Engineer: The target is an antibiotic biosynthesis monooxygenase from Sphingomonadaceae: MRHARQQTRLTTMPDRVPPVRSFASGRERLTSSVYKVDKFAVPAASIDAFVAKLTETHAFLDDMEGCIQNLILTQESGPGGYNIVTIVEWRDQACLDRARSLAAERYRESGFEPATMIDALGIRADLGNYRVVEH

The starting design is a 91-residue minibinder: MSENNRILTIEEIEEYKEKAKDDPEERRALSLFIDYLKKRNRVVSVSELEKYLGHPLESGDDLIYYFMYLVEEDGVDDEELKKEIFNYNFI

This is the structural model for those sequences.
Amino acid sequence: MRHARQQTRLTTMPDRVPPVRSFASGRERLTSSVYKVDKFAVPAASIDAFVAKLTETHAFLDDMEGCIQNLILTQESGPGGYNIVTIVEWRDQACLDRARSLAAERYRESGFEPATMIDALGIRADLGNYRVVEH
Amino acid sequence: MSENNRILTIEEIEEYKEKAKDDPEERRALSLFIDYLKKRNRVVSVSELEKYLGHPLESGDDLIYYFMYLVEEDGVDDEELKKEIFNYNFI
């Protein structure tokens, strides 16, 4: 796993790029947006249970300040090994950090332990935060 | 070069923990990072950390993201630590 991902994480990051406003699409792209992109390899028998849980947790995220886009994706085609992908766009890092804190409180109050669920369902996961590459 | 080879100190991480006094999960993750650095006698260059991040160190989350990177890079075979890191990032 690590060696397959090392090249994309380590060598393609650009040097510092000054903030630039672009209106090419008629929408200002915020240079501060953080995209949380989580990828899951979910056994067929576990898909319904996992998607139900994601639906619950992502509905919670919809209500949080700075949640701009919130997607739960299923693999349509291709040889990739991840069949469920979630993408959440946060206005900035502070919004994501606050959402993490509030989600953690909710999980603590309900007794939900994500790693325990992941293990029980046989899921392999790749969690990550991304920024738009700017020029 | 003054900041180029600056070493991340335990005290510096403790300062981020203090800023996170209302966030017990962040505080725990930063405590795990401190324990990790001590147990392995791991020295962290701030310039290498910031190169990984693509921006200056600005938050406790930045430290925790680098901690996660180090755990993977070091090939850690500690399942409890991996679970802690996963739980922190599952949102």

How does it sit?

Analyst: Every structure and binding outcome here is computed by a model, not measured. The binder's fifth helix and tail, K83 through I91, lie against target helices and strands, with F86, F90 and I91 on largely nonpolar surfaces. Binder D23, E26 and D61 form salt bridges with target R100, and binder E25 with target R108.

Engineer: Take Y65I/Y69D. Binder Y65 hydrogen-bonds to target N129, while Y69 has no steady contact. Would these changes give a firmer hold?

Analyst: No, a far looser one is predicted. The pose shifts, and I65 lies against target Q93 and D97. Isoleucine cannot replace the hydroxyl's bond, which may contribute.

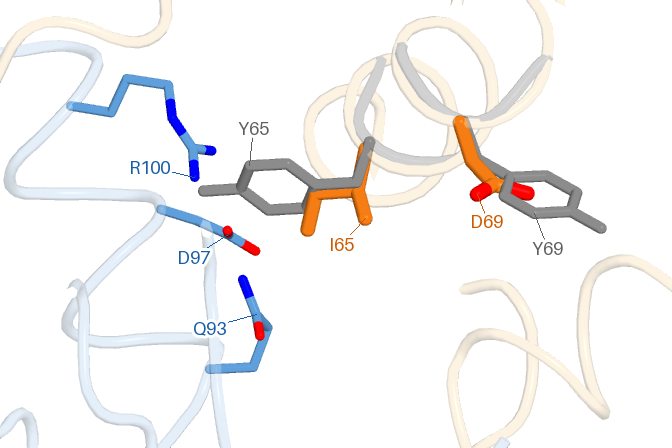
Y65I/Y69D near target Q93, D97 and R100, with the old binder laid onto the new pose; in close-ups, old side chains are gray, new ones orange and target residues blue. Throughout, dashed lines are the polar contacts of just the one model drawn; the discussion ignores those that don't recur across predictions.

Engineer: In E72Y/F90M, E72 lacks a steady partner, and F90 touches target F40, Y107, F112, P114 and M117. Should it bind worse than the incumbent, our best so far?

Analyst: Yes, worse in the model. M90 keeps F40 and P114 and reaches L127, but loses the rest. A flexible chain probably fills this aromatic pocket less well than a ring.

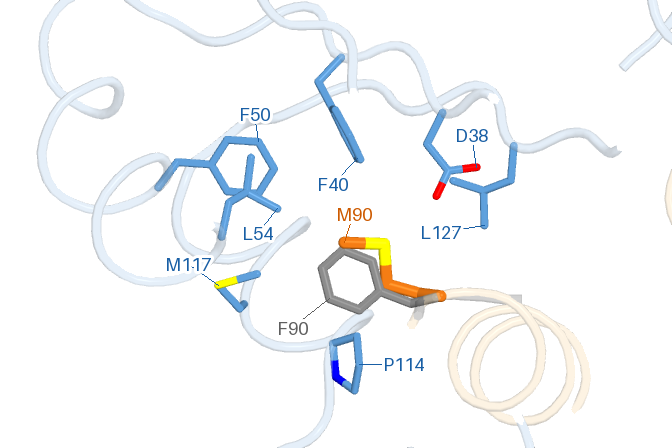
F90M with target F40, P114, M117 and L127.

Engineer: E73F/I91Y alters noncontacting E73 and the last residue, which nestles among target K36, L96, A99, R100 and A103. Summarise the consequence.

Analyst: Greatly reduced predicted binding. The pose shifts, and Y91 lies along target R100, A104, Y107 and P114, perhaps too bulky for isoleucine's niche.

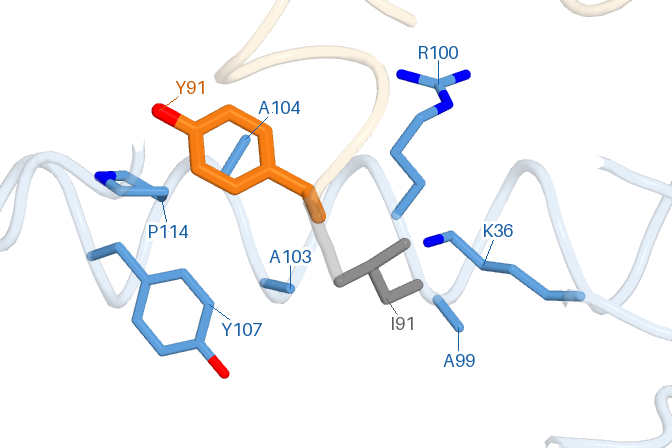
I91Y with target K36, R100, A104 and Y107.

Engineer: F86Y/F90Y changes both F90 and F86, which rests on target P114, A115, I118, A125 and L127. Would it outcompete the incumbent?

Analyst: No, it is expected to lose badly. Y86 keeps those neighbours, while Y90 loses target F40. Burying hydroxyls among nonpolar groups may be costly.

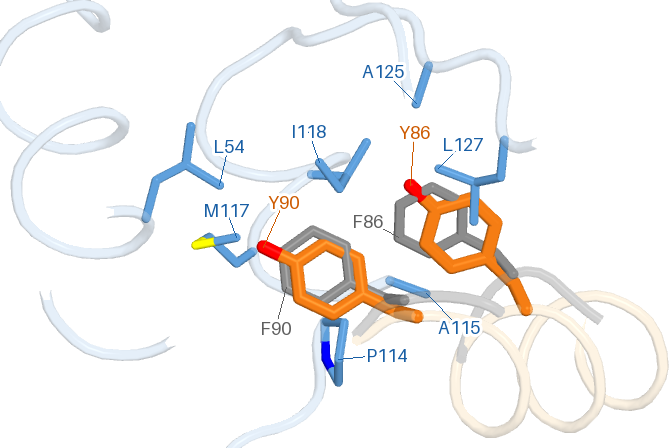
F86Y/F90Y with target P114, M117, I118 and L127.

Engineer: In L53H/N87R, L53 has no steady contact and N87 hydrogen-bonds to the backbone of target A115. Is this variant stronger?

Analyst: No, it is predicted to be weaker. R87 pairs with target E113 but approaches positive R108, and the pose shifts. The new salt bridge apparently does not offset the lost contacts, including that backbone bond.

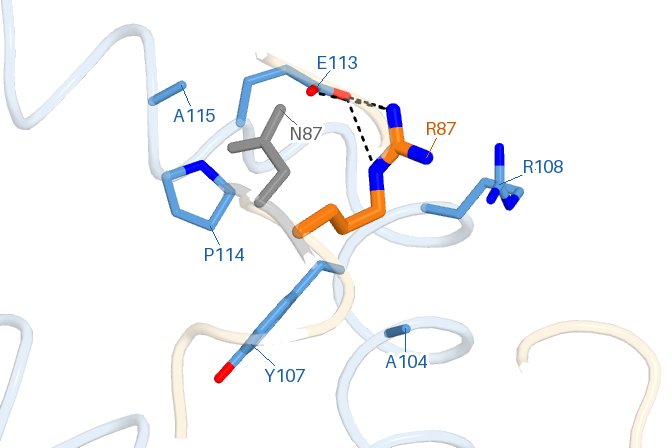
N87R with target R108, E113 and A115.

Engineer: Y88F/F90I changes the F90 ring and Y88, which leans on and hydrogen-bonds to target R100. Would it hold more firmly?

Analyst: Less firmly, by prediction. In a shifted pose, F88 touches R100 without the bond, and I90 loses target Y107, F112 and M117. Either loss could matter.

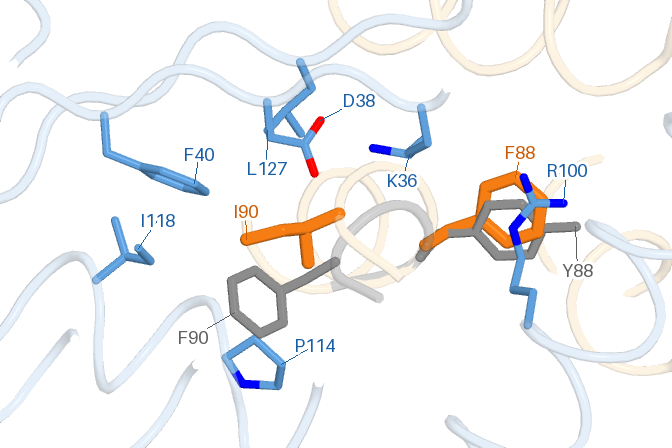
Y88F/F90I with target F40, R100 and P114.

Engineer: E25R/Y88K puts positive charges where the binder meets target R108 and R100. Should it bind worse?

Analyst: Yes, far worse in the model, which finds no reliable placement. Repulsion from both arginines is a plausible cause.

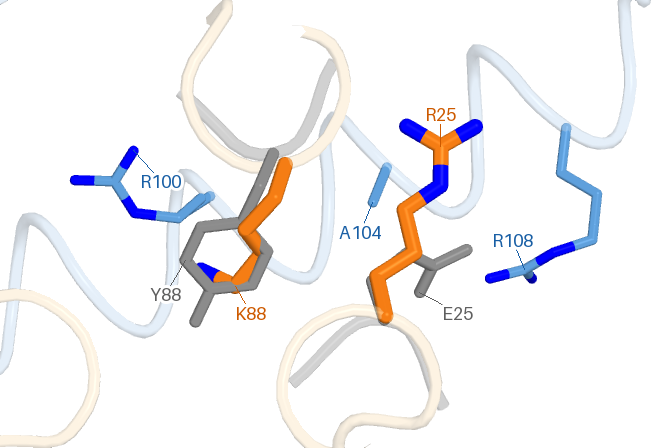
E25R/Y88K with target R100, A104 and R108.

Engineer: In D23L/H55Y, D23 pairs with target R100 and H55 grazes target R131. What is the consequence?

Analyst: Reduced predicted binding. L23 settles against target R98 and S101, and Y55 has no steady partner. The pose shifts, and binder E26 and Y88 also lose their bonds to R100, which may explain the decline.

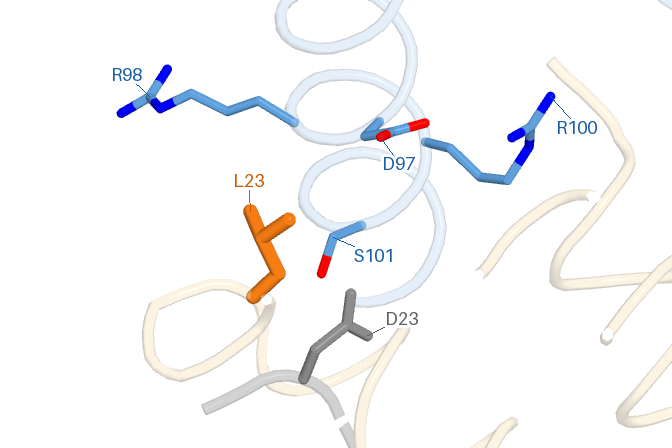
D23L with target R98, R100 and S101.

Engineer: E26I/F86Y alters another partner of target R100, plus the ring on target P114 and I118. Would it outcompete the incumbent?

Analyst: No, it is expected to lose heavily, and no dependable pose emerges. Losing a salt bridge and adding a hydroxyl could both hurt.

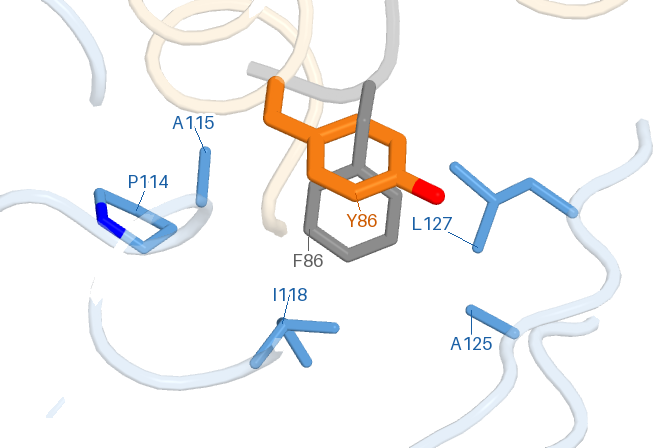
F86Y with target P114, I118 and L127.

Engineer: In K51N/N89L, K51 has no steady contact. N89 touches target L127, and its backbone bonds to target K36. Is this variant stronger?

Analyst: Yes, it is predicted to be stronger and becomes the incumbent. L89 keeps the backbone bond but leaves L127. Binder D61 gains hydrogen bonds to target Q93 and N129, while F90 loses target Y107. Leucine may favor the helix, but neither change is isolated.

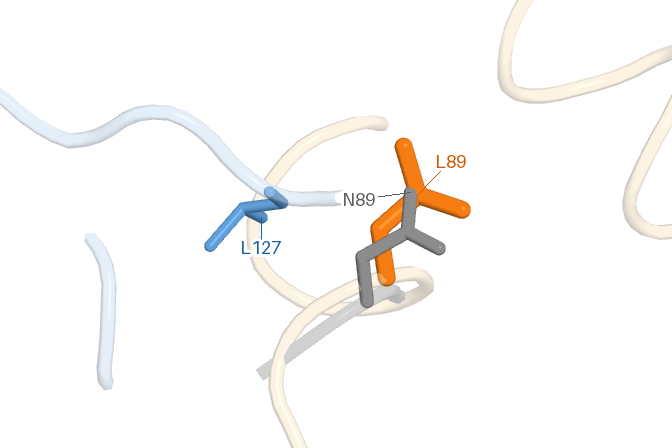
N89L with target L127.

Engineer: From there, consider D23G/D61S. D23 now only brushes target D97 and S101, while D61 bonds to target Q93, N129 and R100. A firmer hold?

Analyst: No, a looser one is computed. G23 just skims S101, and S61 keeps only a hydrogen bond to R100. Short, neutral serine probably cannot sustain the carboxylate's network.

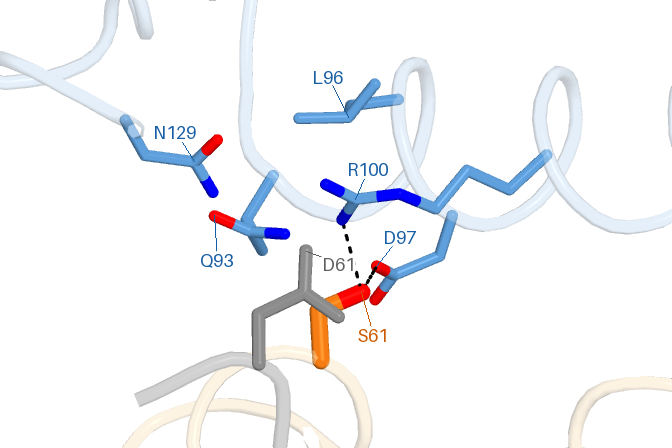
D61S with target Q93, R100 and N129.

Engineer: N87Y/Y88L replaces the residues that hydrogen-bond to target A115 and R100. Should it bind worse?

Analyst: Yes, far worse by prediction. The pose shifts, with Y87 against target Y107 and P114 and L88 against R100. Both bonds vanish, and nonpolar contact seems a poor substitute.

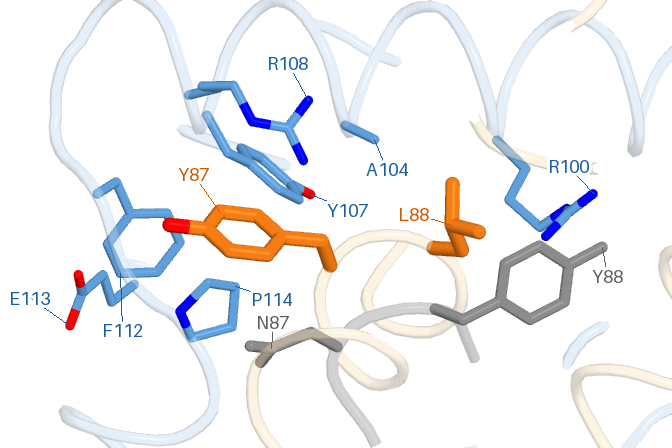
N87Y/Y88L with target R100, Y107 and P114.

Engineer: D61I/I91L changes the acid bridging target Q93, R100 and N129, and the isoleucine now touching target K36, L61, L96, A99 and R100. Summarise the effect.

Analyst: Sharply reduced predicted binding. I61 merely rests on R100, and L91 touches only target L61 and W90. Lost polar bonds and altered branching may both contribute.

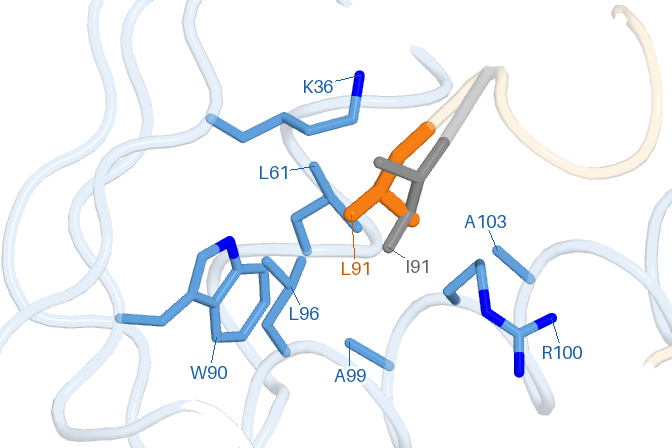
I91L with target L61, W90, L96 and R100.

Engineer: E25Q/F86Y alters the partner of target R108 and the ring on the patch around target P114. Would it outcompete the incumbent?

Analyst: No, it is expected to fall far behind. Q25 keeps target A104 but loses the salt bridge, and Y86 loses P114 and I118. Every F86Y variant fares poorly, which implicates the hydroxyl, although that change never comes alone.

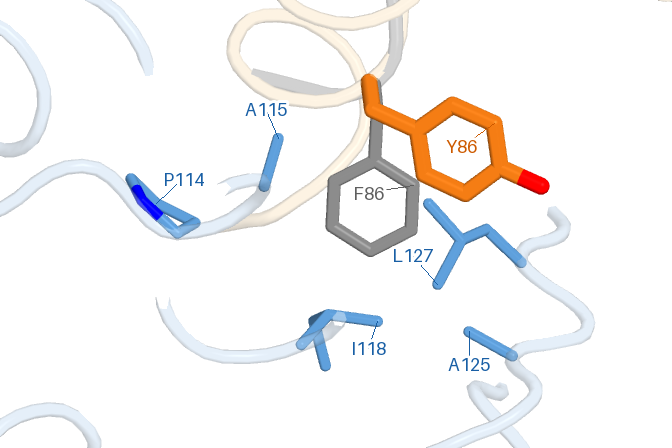
F86Y with target P114, A115, I118 and L127.

Engineer: In K17I/E58K, K17 has no steady contact and E58 forms a salt bridge with target R131. Is it stronger?

Analyst: No, weaker in the model. K58 puts a positive charge beside R131, probably turning attraction into repulsion.

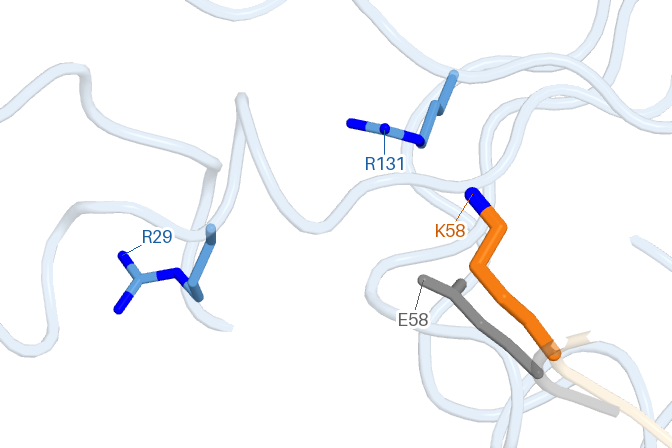
E58K with target R29 and R131.

Engineer: M68H/F86A changes noncontacting M68 and trims the ring lying on target I118 and L127. Would it hold more firmly?

Analyst: Far less firmly, the prediction says, with no trustworthy pose. Alanine likely leaves that patch uncovered, though H68 could also disturb the binder's fold.

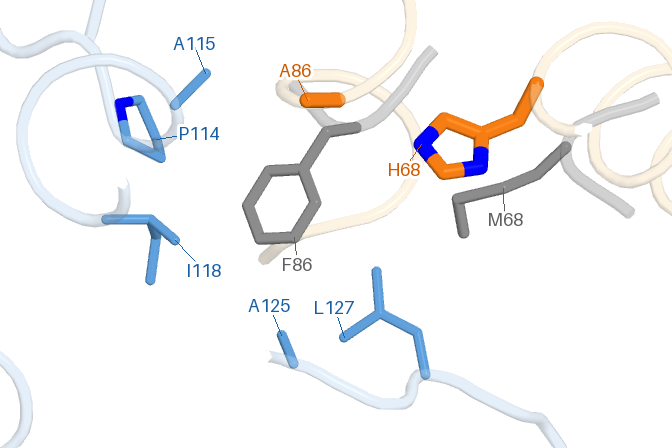
M68H/F86A with target P114, I118 and L127.

Engineer: In Y52F/S59T, Y52 lacks a steady partner and S59 touches target Q93. Should it bind worse?

Analyst: No, it is predicted to bind better and becomes the incumbent. T59 still touches Q93, and F52 has no steady contact, so the contacts leave the gain unexplained.

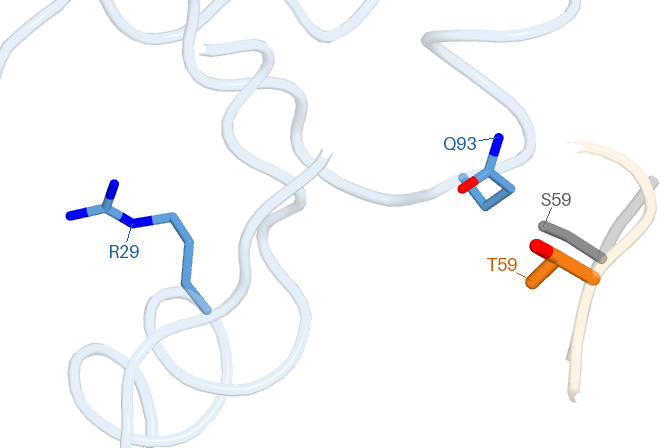
S59T with target R29 and Q93.

Engineer: Now E58Y/F90M. In this incumbent E58 has no steady partner, and F90 touches target F40, F112, P114 and L127. What is the consequence?

Analyst: Reduced predicted binding. The pose shifts, Y58 reaches target G26 and R29, and M90 loses F112. Binder I91 leaves target K36, L61 and L96, suggesting that the ring helps seat the tail.

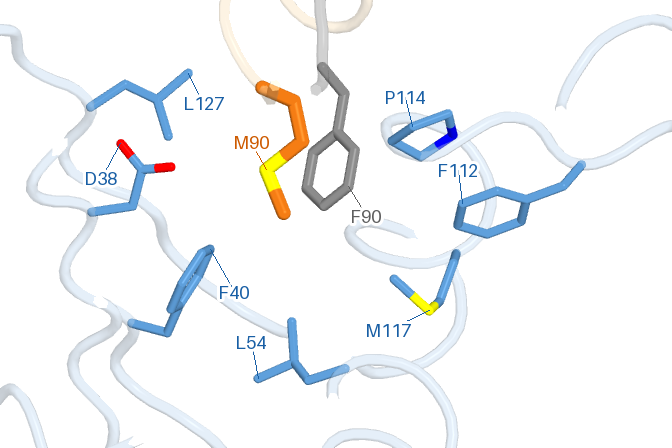
F90M with target F40, F112, P114 and L127.

Engineer: In D23F/V43K, D23 sits near the like-charged target D97 and V43 has no steady contact. Would it outcompete the incumbent?

Analyst: Plausibly not; they are predicted to be evenly matched, so the incumbent stays. F23 lies against target D97 and R98, and binder E25 gains a hydrogen bond to target S101, with no evident net benefit.

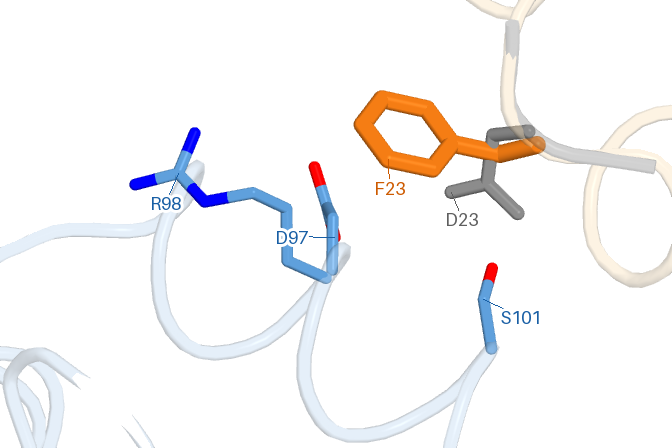
D23F with target D97, R98 and S101.

Engineer: Which design comes out best overall?

Analyst: The one carrying K51N/Y52F/S59T/N89L, with a confidently modelled interface and far better predicted binding than the start: MSENNRILTIEEIEEYKEKAKDDPEERRALSLFIDYLKKRNRVVSVSELENFLGHPLETGDDLIYYFMYLVEEDGVDDEELKKEIFNYLFI

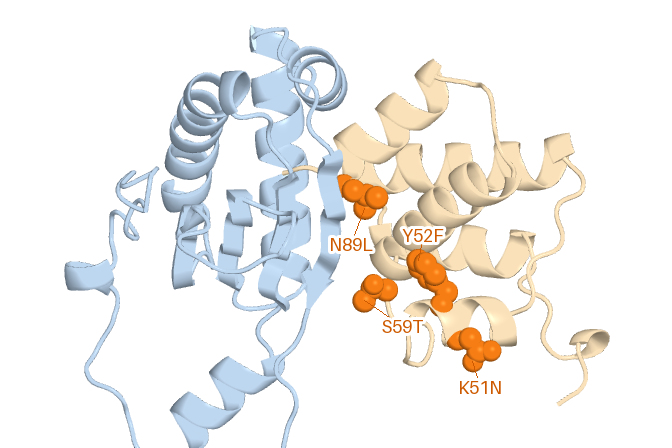
The final complex, with the target pale blue, the binder pale orange and side chains that differ from the start as orange spheres.

Engineer: What does this target want from a binder?

Analyst: The predictions favor phenylalanine at binder position 86, over target P114, I118 and L127, and at 90, against target F40 and F112. They favor isoleucine at 91, beside target L96 and A99. Around that core they favor polar partners: binder D61 and Y88 for target R100, E25 for R108, Y65 for N129, and N87 for the A115 backbone. Position 89 bonds to target K36 through its backbone and accepts leucine, while 23 can tolerate a ring.

They disfavor added hydroxyls or smaller side chains at 86 and 90, reshaping 91, trading hydrogen bonds for nonpolar contact, and positive charges facing the target's arginines. Because the changes come in pairs, each single-position preference remains an inference.